# Fitting a nanobody to ArsD

How can a nanobody hold a surface that mixes oily side chains, opposite charges and backbone groups seeking hydrogen bonds? That is the problem posed by ArsD, the arsenical resistance operon trans-acting repressor from Syntrophothermus. All structures here come from a model, and the effects on binding are predictions made by evaluating them, not measurements.

Target sequence: MADEKVLVEVFDGKAVAIGCGCSAPCGSDEGCGADISWKEATEKLACDLSRTYGEKVEVKYVDTREKGIKAYPMIQRLAEVGYPFPIISIGGKPRLAGAIDVEQIQSMLDEVLSA

Starting nanobody: EVQLLESGGGLVQAGDSLRLSCAASGRTSSIYGMGWFRQAPGKEREFVAAINIRGGSTYYADSVKGRFTISRDNAKNTVYLQMNSLKPEDTAIYYCAAAEFDSDNLGHLDVVADYWGQGTQVTVSS

A model of the two together, with the target as the first chain:
């Protein structure tokens, strides 16, 4: 039984979410890539991954606005060169940006766990 | 883990063509992007070209657009850089890089690259 879990981190940041705000207009696109929905989307991701992987995978939501992006130099660098939040790290390595793509995350986890 | 081996470098004349190869070995199924960088003496390493392994989208530095083509042979886990109309300013050590990061934007592959080759020298004489 493996004691170590693969950590999936979903990093959120202010720069991607600024355009939408709390008072989203009539565009029907509530939250516009919604920073609030990224937290809820991460909670859903955690449920989905727990269903598939059980205790082998742990999911964390990380709000870089709260802790300051300088605590995460690699994430800061990715954001500075223009990669959009959310930035998804698997096993401590950034692997995806711009969306929570559950199918792709599962594919990457399958590769990591099959090792 | 993943090892990258460049080949195909050499000495050529201005106007000539040359094809570089980068063969990946090891756990290559984890690689989603590959590309080429180059470094001339006394200069910083610069991006040349990249390809998304999954979708095949390609990205080029402005200085090589129209002259260089990046391509991939999935069966051989190899990417190629076809360099046409070579100029003396293309003289450099060319490095292959690979990333486990999956993105539509590989112009910043240097930030996300997990693996680097040892380099192959390309010298273009006038």
């Amino acid at each position: 039984m493996a004691d170590e879990k693969v950590l999936v981190e979903v990093f959120d940041g202010k720069a991607v979410a600024i355009g939408c705000g709390c008072s989203a207009p009539c565009g029907s696109d509530e939250g516009c890539g919604a920073d609030i929905s990224w937290k809820e989307a991460t909670e859903k991701l955690a449920c989905d991954l727990s269903r598939t992987y059980g205790e082998k995978v742990e999911v964390k939501y990380v709000d870089t606005r709260e802790k300051g992006i300088k605590a995460y130099p690699m994430i800061q660098r990715l954001a500075e060169v223009g990669y959009p939040f959310p930035i998804i790290s698997i096993g401590g390595k950034p692997r995806l940006a711009g969306a929570i793509d559950v199918e792709q995350i599962q594919s990457m986890l399958d590769e990591v766990l099959s090792a | 883990e993943v090892q990258l081996l460049e080949s195909g470098g050499g000495l050529v004349q201005a106007g000539d063509s040359l094809r570089l190869s980068c063969a990946a070995s090891g756990r290559t199924s984890s690689i989603y992007g590959m590309g080429w960088f180059r470094q001339a003496p006394g200069k910083e390493r610069e991006f040349v070209a990249a390809i998304n392994i999954r979708g095949g989208s390609t990205y080029y530095a402005d200085s090589v657009k129209g002259r260089f083509t990046i391509s991939r042979d999935n069966a051989k886990n190899t990417v190629y850089l076809q360099m046409n109309s070579l100029k003396p300013e293309d003289t450099a050590i060319y490095y292959c890089a690979a990333a486990e990061f999956d993105s539509d934007n590989l112009g910043h592959l240097d930030v996300v690259a997990d693996y680097w080759g040892q380099g192959t020298q390309v010298t273009v004489s006038s």

Numbering runs sequentially along each chain, without an antibody scheme. The site comprises a target strand (K93 to A97), a loop (G82 to P84) and helical residues including L78, V81, Q104, M108 and E111. Each trial mutates the parent, meaning the best design so far. Residues belong to the binder unless marked as the target's.

## CDR3 along the target strand

Trial 1. In CDR3, D110 only grazes target R77. What does D110Y do?

Result: The variant is predicted to bind worse. Y110 forms a backbone hydrogen bond with target A97, while D102 stops packing on target L96. The new partner suggests a rearrangement that costs more than it returns.

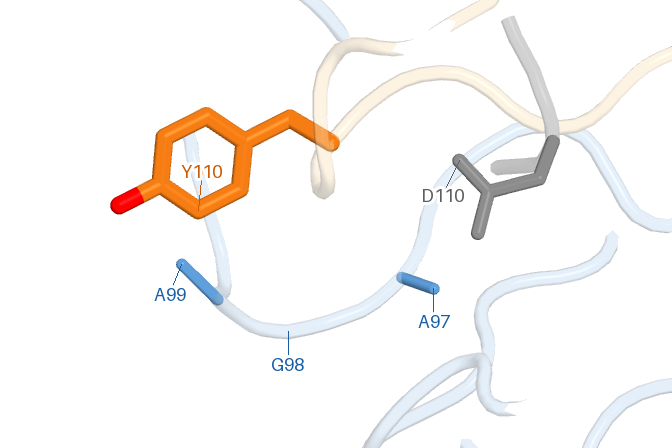
D110Y near target A97, G98 and A99, with the old binder laid onto the new pose; close-ups show the old side chain gray, the new one orange and target residues blue. Each close-up shows one of several predicted models, with close polar atoms joined by dashes; the text goes by what most predictions agree on, which may be fewer bonds.

Trial 2. F101 packs against target Y83, P94, R95 and L96. How does F101S fare?

Result: Binding is much less likely, by the model, which cannot place the variant with confidence. Small, polar serine probably leaves this largely nonpolar patch unfilled.

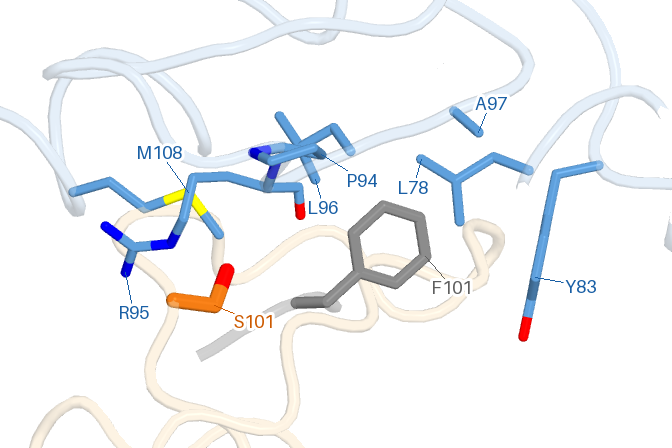
F101S laid onto the parent's pose, among target Y83, P94, R95 and L96.

Trial 3. D102 pairs its backbone with target R95, rests on target L96 and hydrogen-bonds to target Q104. What follows from lengthening it with D102E?

Result: Predicted binding is about the same, and the parent stays. E102 adds a backbone bond to target A97 but loses the one to target Q104, plausibly an even trade.

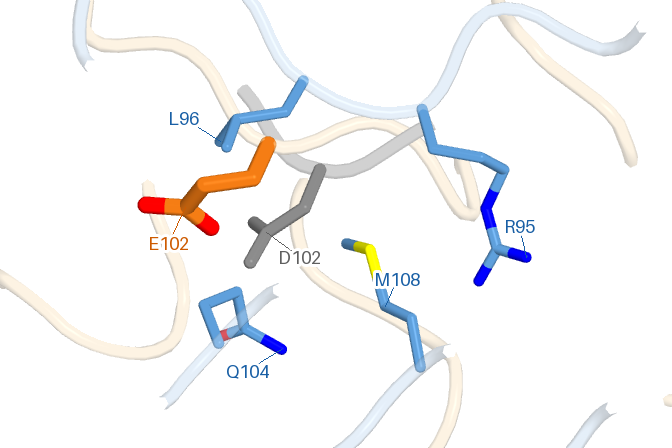
D102E beside target R95, L96, Q104 and M108.

Trial 4. Y115, at the end of CDR3, brushes target K93. What happens when Y115F removes its hydroxyl?

Result: The model sees little difference, so Y115 remains. F115 has no lasting target contact, suggesting that the hydroxyl contributes little.

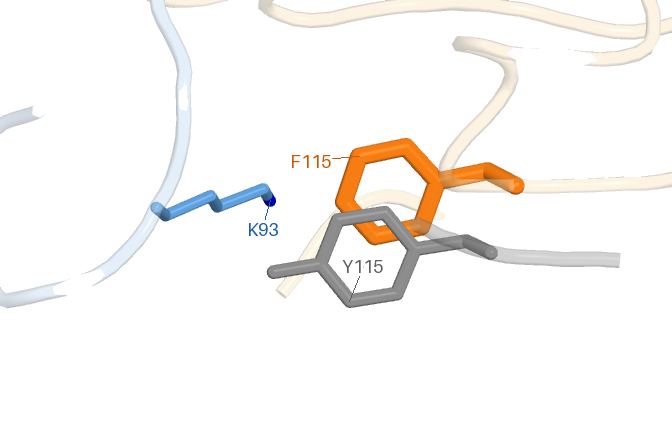
Y115F near target K93.

## CDR1 against the target helix

Trial 5. Y32 hydrogen-bonds to target Q104 and packs on target M108. What is the effect of Y32I?

Result: This variant is less likely to bind, by the model. I32 scarcely reaches either partner, and new backbone bonds from S30 and D102 do not compensate. Hydrophobic character alone seems insufficient.

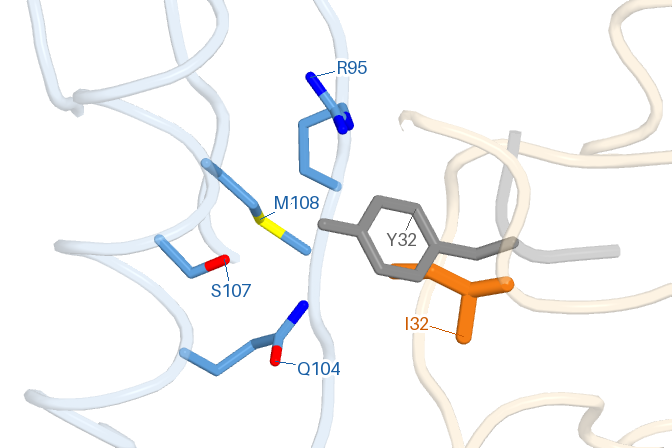
Y32I facing target Q104, S107 and M108.

Trial 6. With Y32 still contacting target Q104 and M108, how does the polar substitution Y32N compare?

Result: It too is predicted to bind worse. N32 makes only glancing contact with both residues. Since shorter side chains of either polarity fall behind, tyrosine's reach and flat ring probably matter.

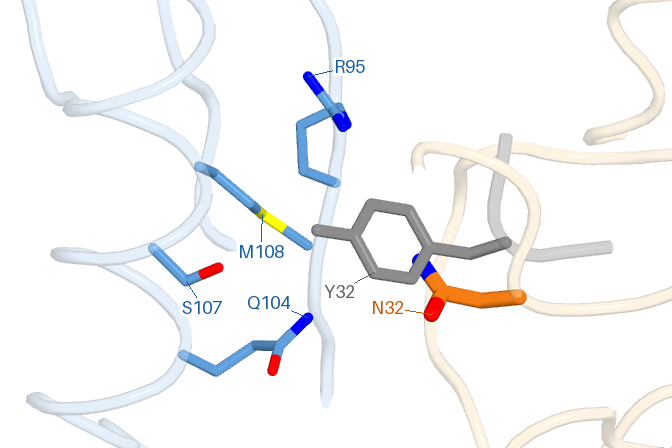
Y32N facing target Q104, S107 and M108.

## Where the strand meets the helix

Trial 7. D102 again contacts target R95, L96 and Q104. What does D102S change?

Result: The design is predicted to bind better and becomes the parent. S102 keeps the bonds to target R95 and Q104 and adds a backbone bond to target A97. Nearby, F101 gains packing on target L78 and S103 on target Y83. Glutamate also reached target A97 without benefit, so serine's advantage may be pairing with the strand while holding target Q104, with no charge to bury.

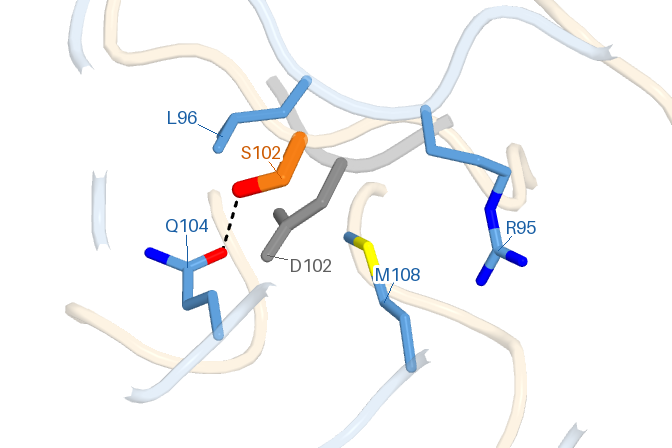
D102S beside target R95, L96, Q104 and M108.

Trial 8. R54 in CDR2 now just skims target S107, while S102 bonds to target R95, A97 and Q104. How do R54L and S102F fare together?

Result: The pair is predicted to bind far worse. L54 hardly meets target Q104. F102 packs on target L96 and Q104 but loses the hydrogen bonds to target A97 and Q104. The ring may crowd the strand pairing, though R54L could share the blame.

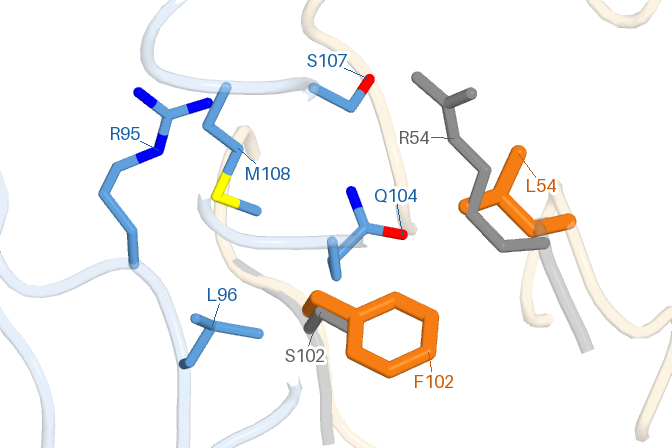
R54L and S102F near target R95, L96, Q104 and S107.

## Around target Y83

Trial 9. S103 rests against target Y83. What comes of S103V?

Result: By the model, binding becomes less likely. V103 has little contact with that ring, and S102 loses its backbone bond to target A97. Branching close to the backbone may disturb the local shape of CDR3.

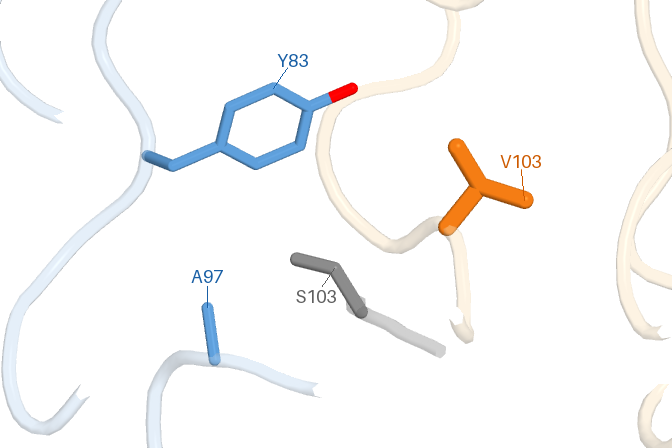
S103V with target Y83 and A97.

Trial 10. V112 lightly touches target M74, L78 and Y83. What does the larger side chain of V112Y do?

Result: The model predicts worse binding. Y112 does pack on target L78 and Y83, but S102 loses its bond to target A97, S103 its packing on target Y83, and H108 its bond to target V81. The added bulk apparently displaces useful neighbours.

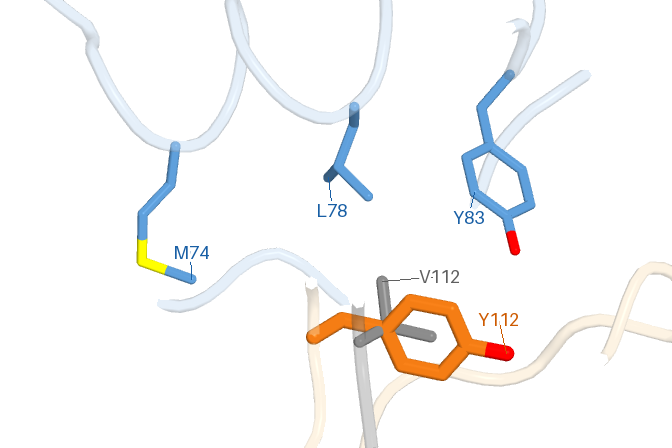
V112Y near target M74, L78 and Y83.

Trial 11. N105 hydrogen-bonds through its backbone to target Y83. How does N105Y turn out?

Result: This design is more likely to bind, by the model, and takes over as parent. Y105 lies across target V81, G82 and Y83 and bonds to the backbone of target V81, a bond that H108 gives up. Because glycine has no side chain, the target loop plausibly offers an open surface for a flat ring.

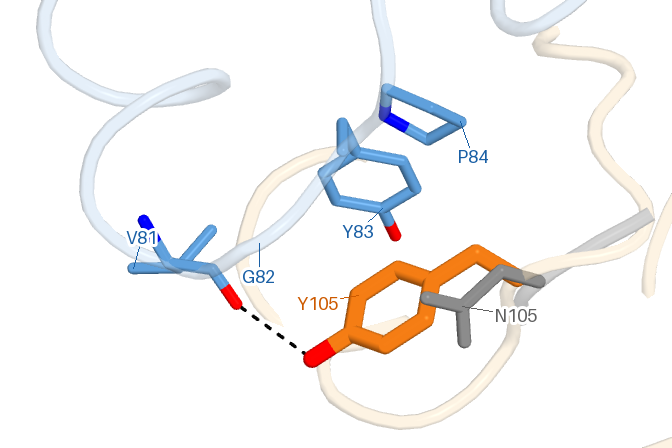
N105Y against target V81, G82, Y83 and P84.

## Across the helices and strand

Trial 12. Y32 packs on target Q104 and M108, and S102 bonds to target R95, A97 and Q104. What happens with Y32A plus S102R?

Result: The combination is predicted to bind much worse. A32 loses steady contact. R102 keeps serine's bonds and packs on target L96, Q104 and M108, while E100 switches its salt bridge from target K93 to R95 and loses a backbone bond. Losing Y32 fits the earlier declines, but arginine's share cannot be separated.

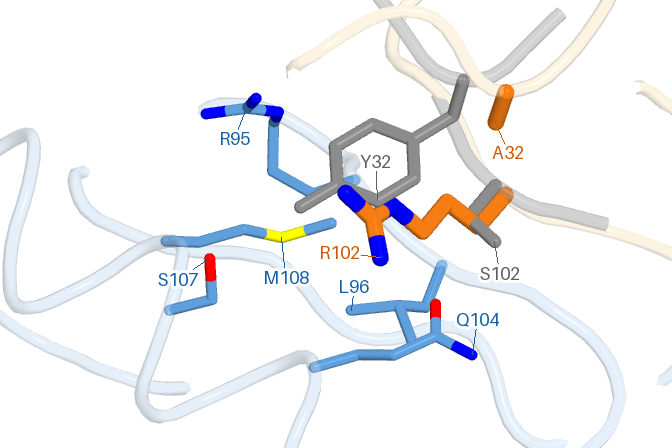
Y32A and S102R near target R95, L96, Q104 and M108.

Trial 13. H108 packs on target V81 and bonds through its backbone to target Y83, while D114 forms a salt bridge with target K93. What do H108Y and D114N do together?

Result: They make binding less likely, by the model. Y108 spreads over target V81, G82 and Y83, while Y105 loses its hold on target V81 and G82. Neutral N114 gives up the salt bridge. Competition between the tyrosines, the lost charge pair, or both could be responsible.

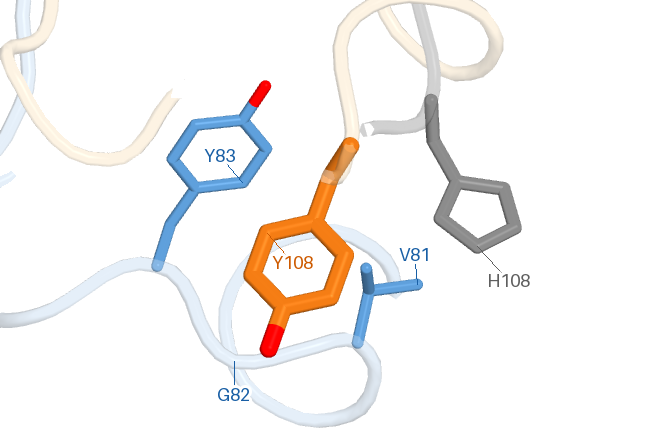
H108Y against target V81, G82 and Y83.

Trial 14. G33 in CDR1 has no persistent target contact, and F101 packs on target L78, Y83 and P94 through A97. What is the outcome of G33T with F101L?

Result: The double mutant is predicted to bind better and is the new parent. T33 also stays off the target, and L101 covers target Y83, P94, R95 and L96. S30 gains a backbone bond to target R95, E100 packs on that residue, and S103 bonds to the backbone of target A97. Leucine may allow a closer fit, or threonine may steady CDR1; neither is tested alone.

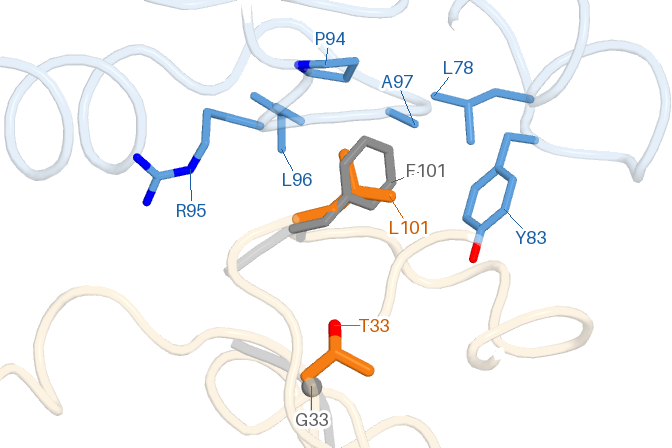
G33T and F101L with target L78, Y83 and P94 through A97.

Trial 15. In CDR1, the backbone of S30 bonds to target R95. What does S30H bring?

Result: Predicted binding is essentially unchanged, and S30 stays. H30 keeps that bond and both packs on and hydrogen-bonds to target E111, but R27 loses its salt bridge there. One partner for the glutamate seems simply to replace another.

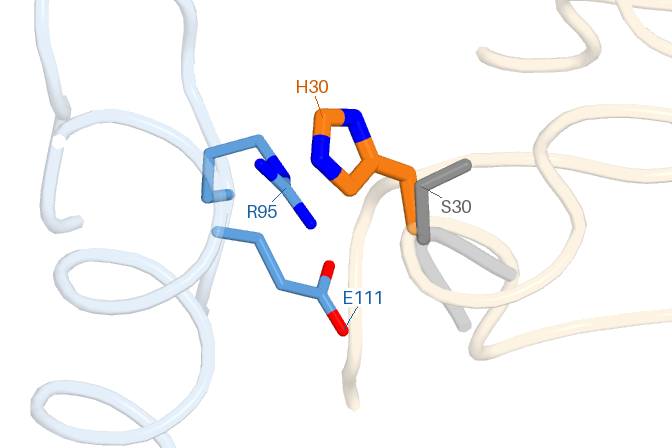
S30H with target R95 and E111.

## The target loop and its neighbours

Trial 16. Y105 covers target V81 through P84 and bonds to the backbone of target V81. How does Y105F compare?

Result: By the model, the two are about equally likely to bind, so tyrosine is kept. F105 preserves the packing without the hydrogen bond, which points to the ring as the main contributor.

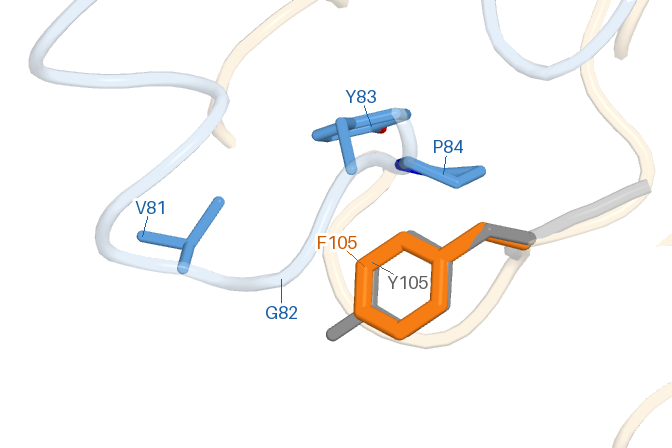
Y105F against target V81, G82, Y83 and P84.

Trial 17. L101 packs on target Y83, P94, R95 and L96. What does L101R do?

Result: The variant is predicted to bind far worse, and no reliable pose emerges. Arginine would put positive charge in a nonpolar patch near target K93 and R95. Together with the serine result, this suggests a need for hydrophobic bulk.

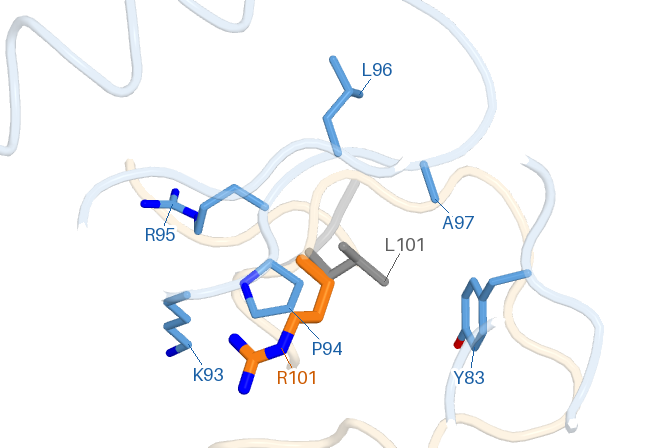
L101R laid onto the parent's pose, among target Y83 and K93 through A97.

Trial 18. S29 in CDR1 grazes target E111, while Y105 covers target V81 through P84. How do S29Y and Y105D fare?

Result: This pair is less likely to bind, by the model. Y29 packs on target E111. D105 retains target Y83 and P84 but leaves target V81 and G82, although H108 regains a bond to target V81. Losing the ring is a plausible cause, though the mutations are not separated.

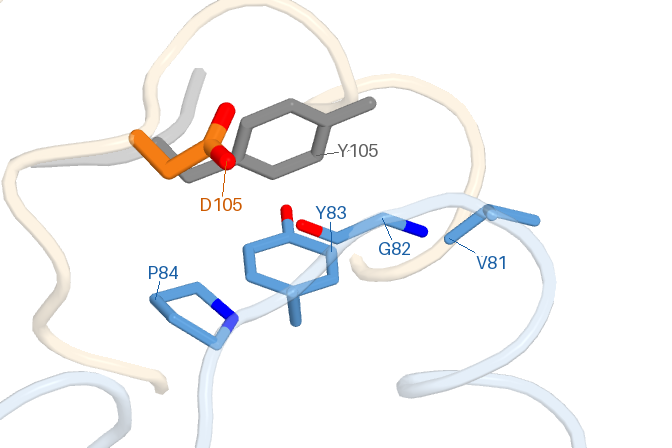
Y105D against target V81, G82, Y83 and P84.

## What this target wants

The best design comes from trial 14 and carries G33T, F101L, D102S and N105Y. It is predicted to bind far better than the starting nanobody, with a confidently modelled interface.

Final nanobody: EVQLLESGGGLVQAGDSLRLSCAASGRTSSIYTMGWFRQAPGKEREFVAAINIRGGSTYYADSVKGRFTISRDNAKNTVYLQMNSLKPEDTAIYYCAAAELSSDYLGHLDVVADYWGQGTQVTVSS

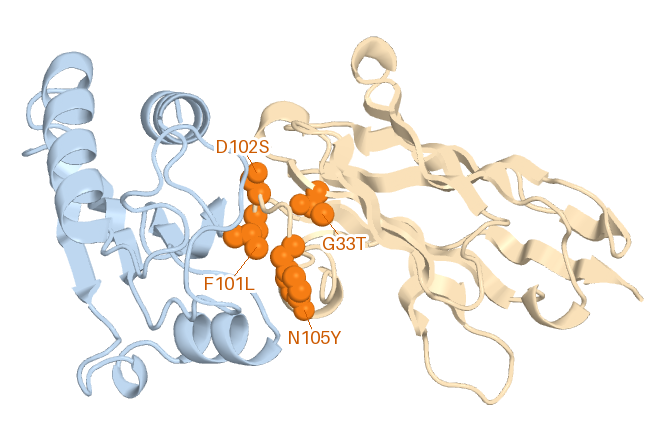
The whole final complex, with the target pale blue, the binder pale orange and side chains that differ from the start as orange spheres.

The predictions favor a CDR3 that pairs with the target strand and covers the adjoining loop. Position 101 suits a hydrophobic side chain against target Y83 and P94 through L96, either phenylalanine or leucine, the latter tested only with T33. Small, neutral serines suit 102 and 103, where they hydrogen-bond to the strand. Position 105 favors an aromatic ring over target V81 through P84, with the hydroxyl optional, and position 32 favors tyrosine against target Q104 and M108. Salt bridges complete the modelled interface, joining E100 and D114 to target K93 and R27 to target E111, though their individual worth is not isolated.

The predictions argue against serine or arginine at 101, shorter side chains at 32, valine at 103 and tyrosine at 110 or 112. Bulk at 102, tyrosine at 108 and aspartate at 105 are suspect, but appear only in double mutants. Throughout, the model tends to favor new contacts that leave the strand pairing and neighbouring packing intact.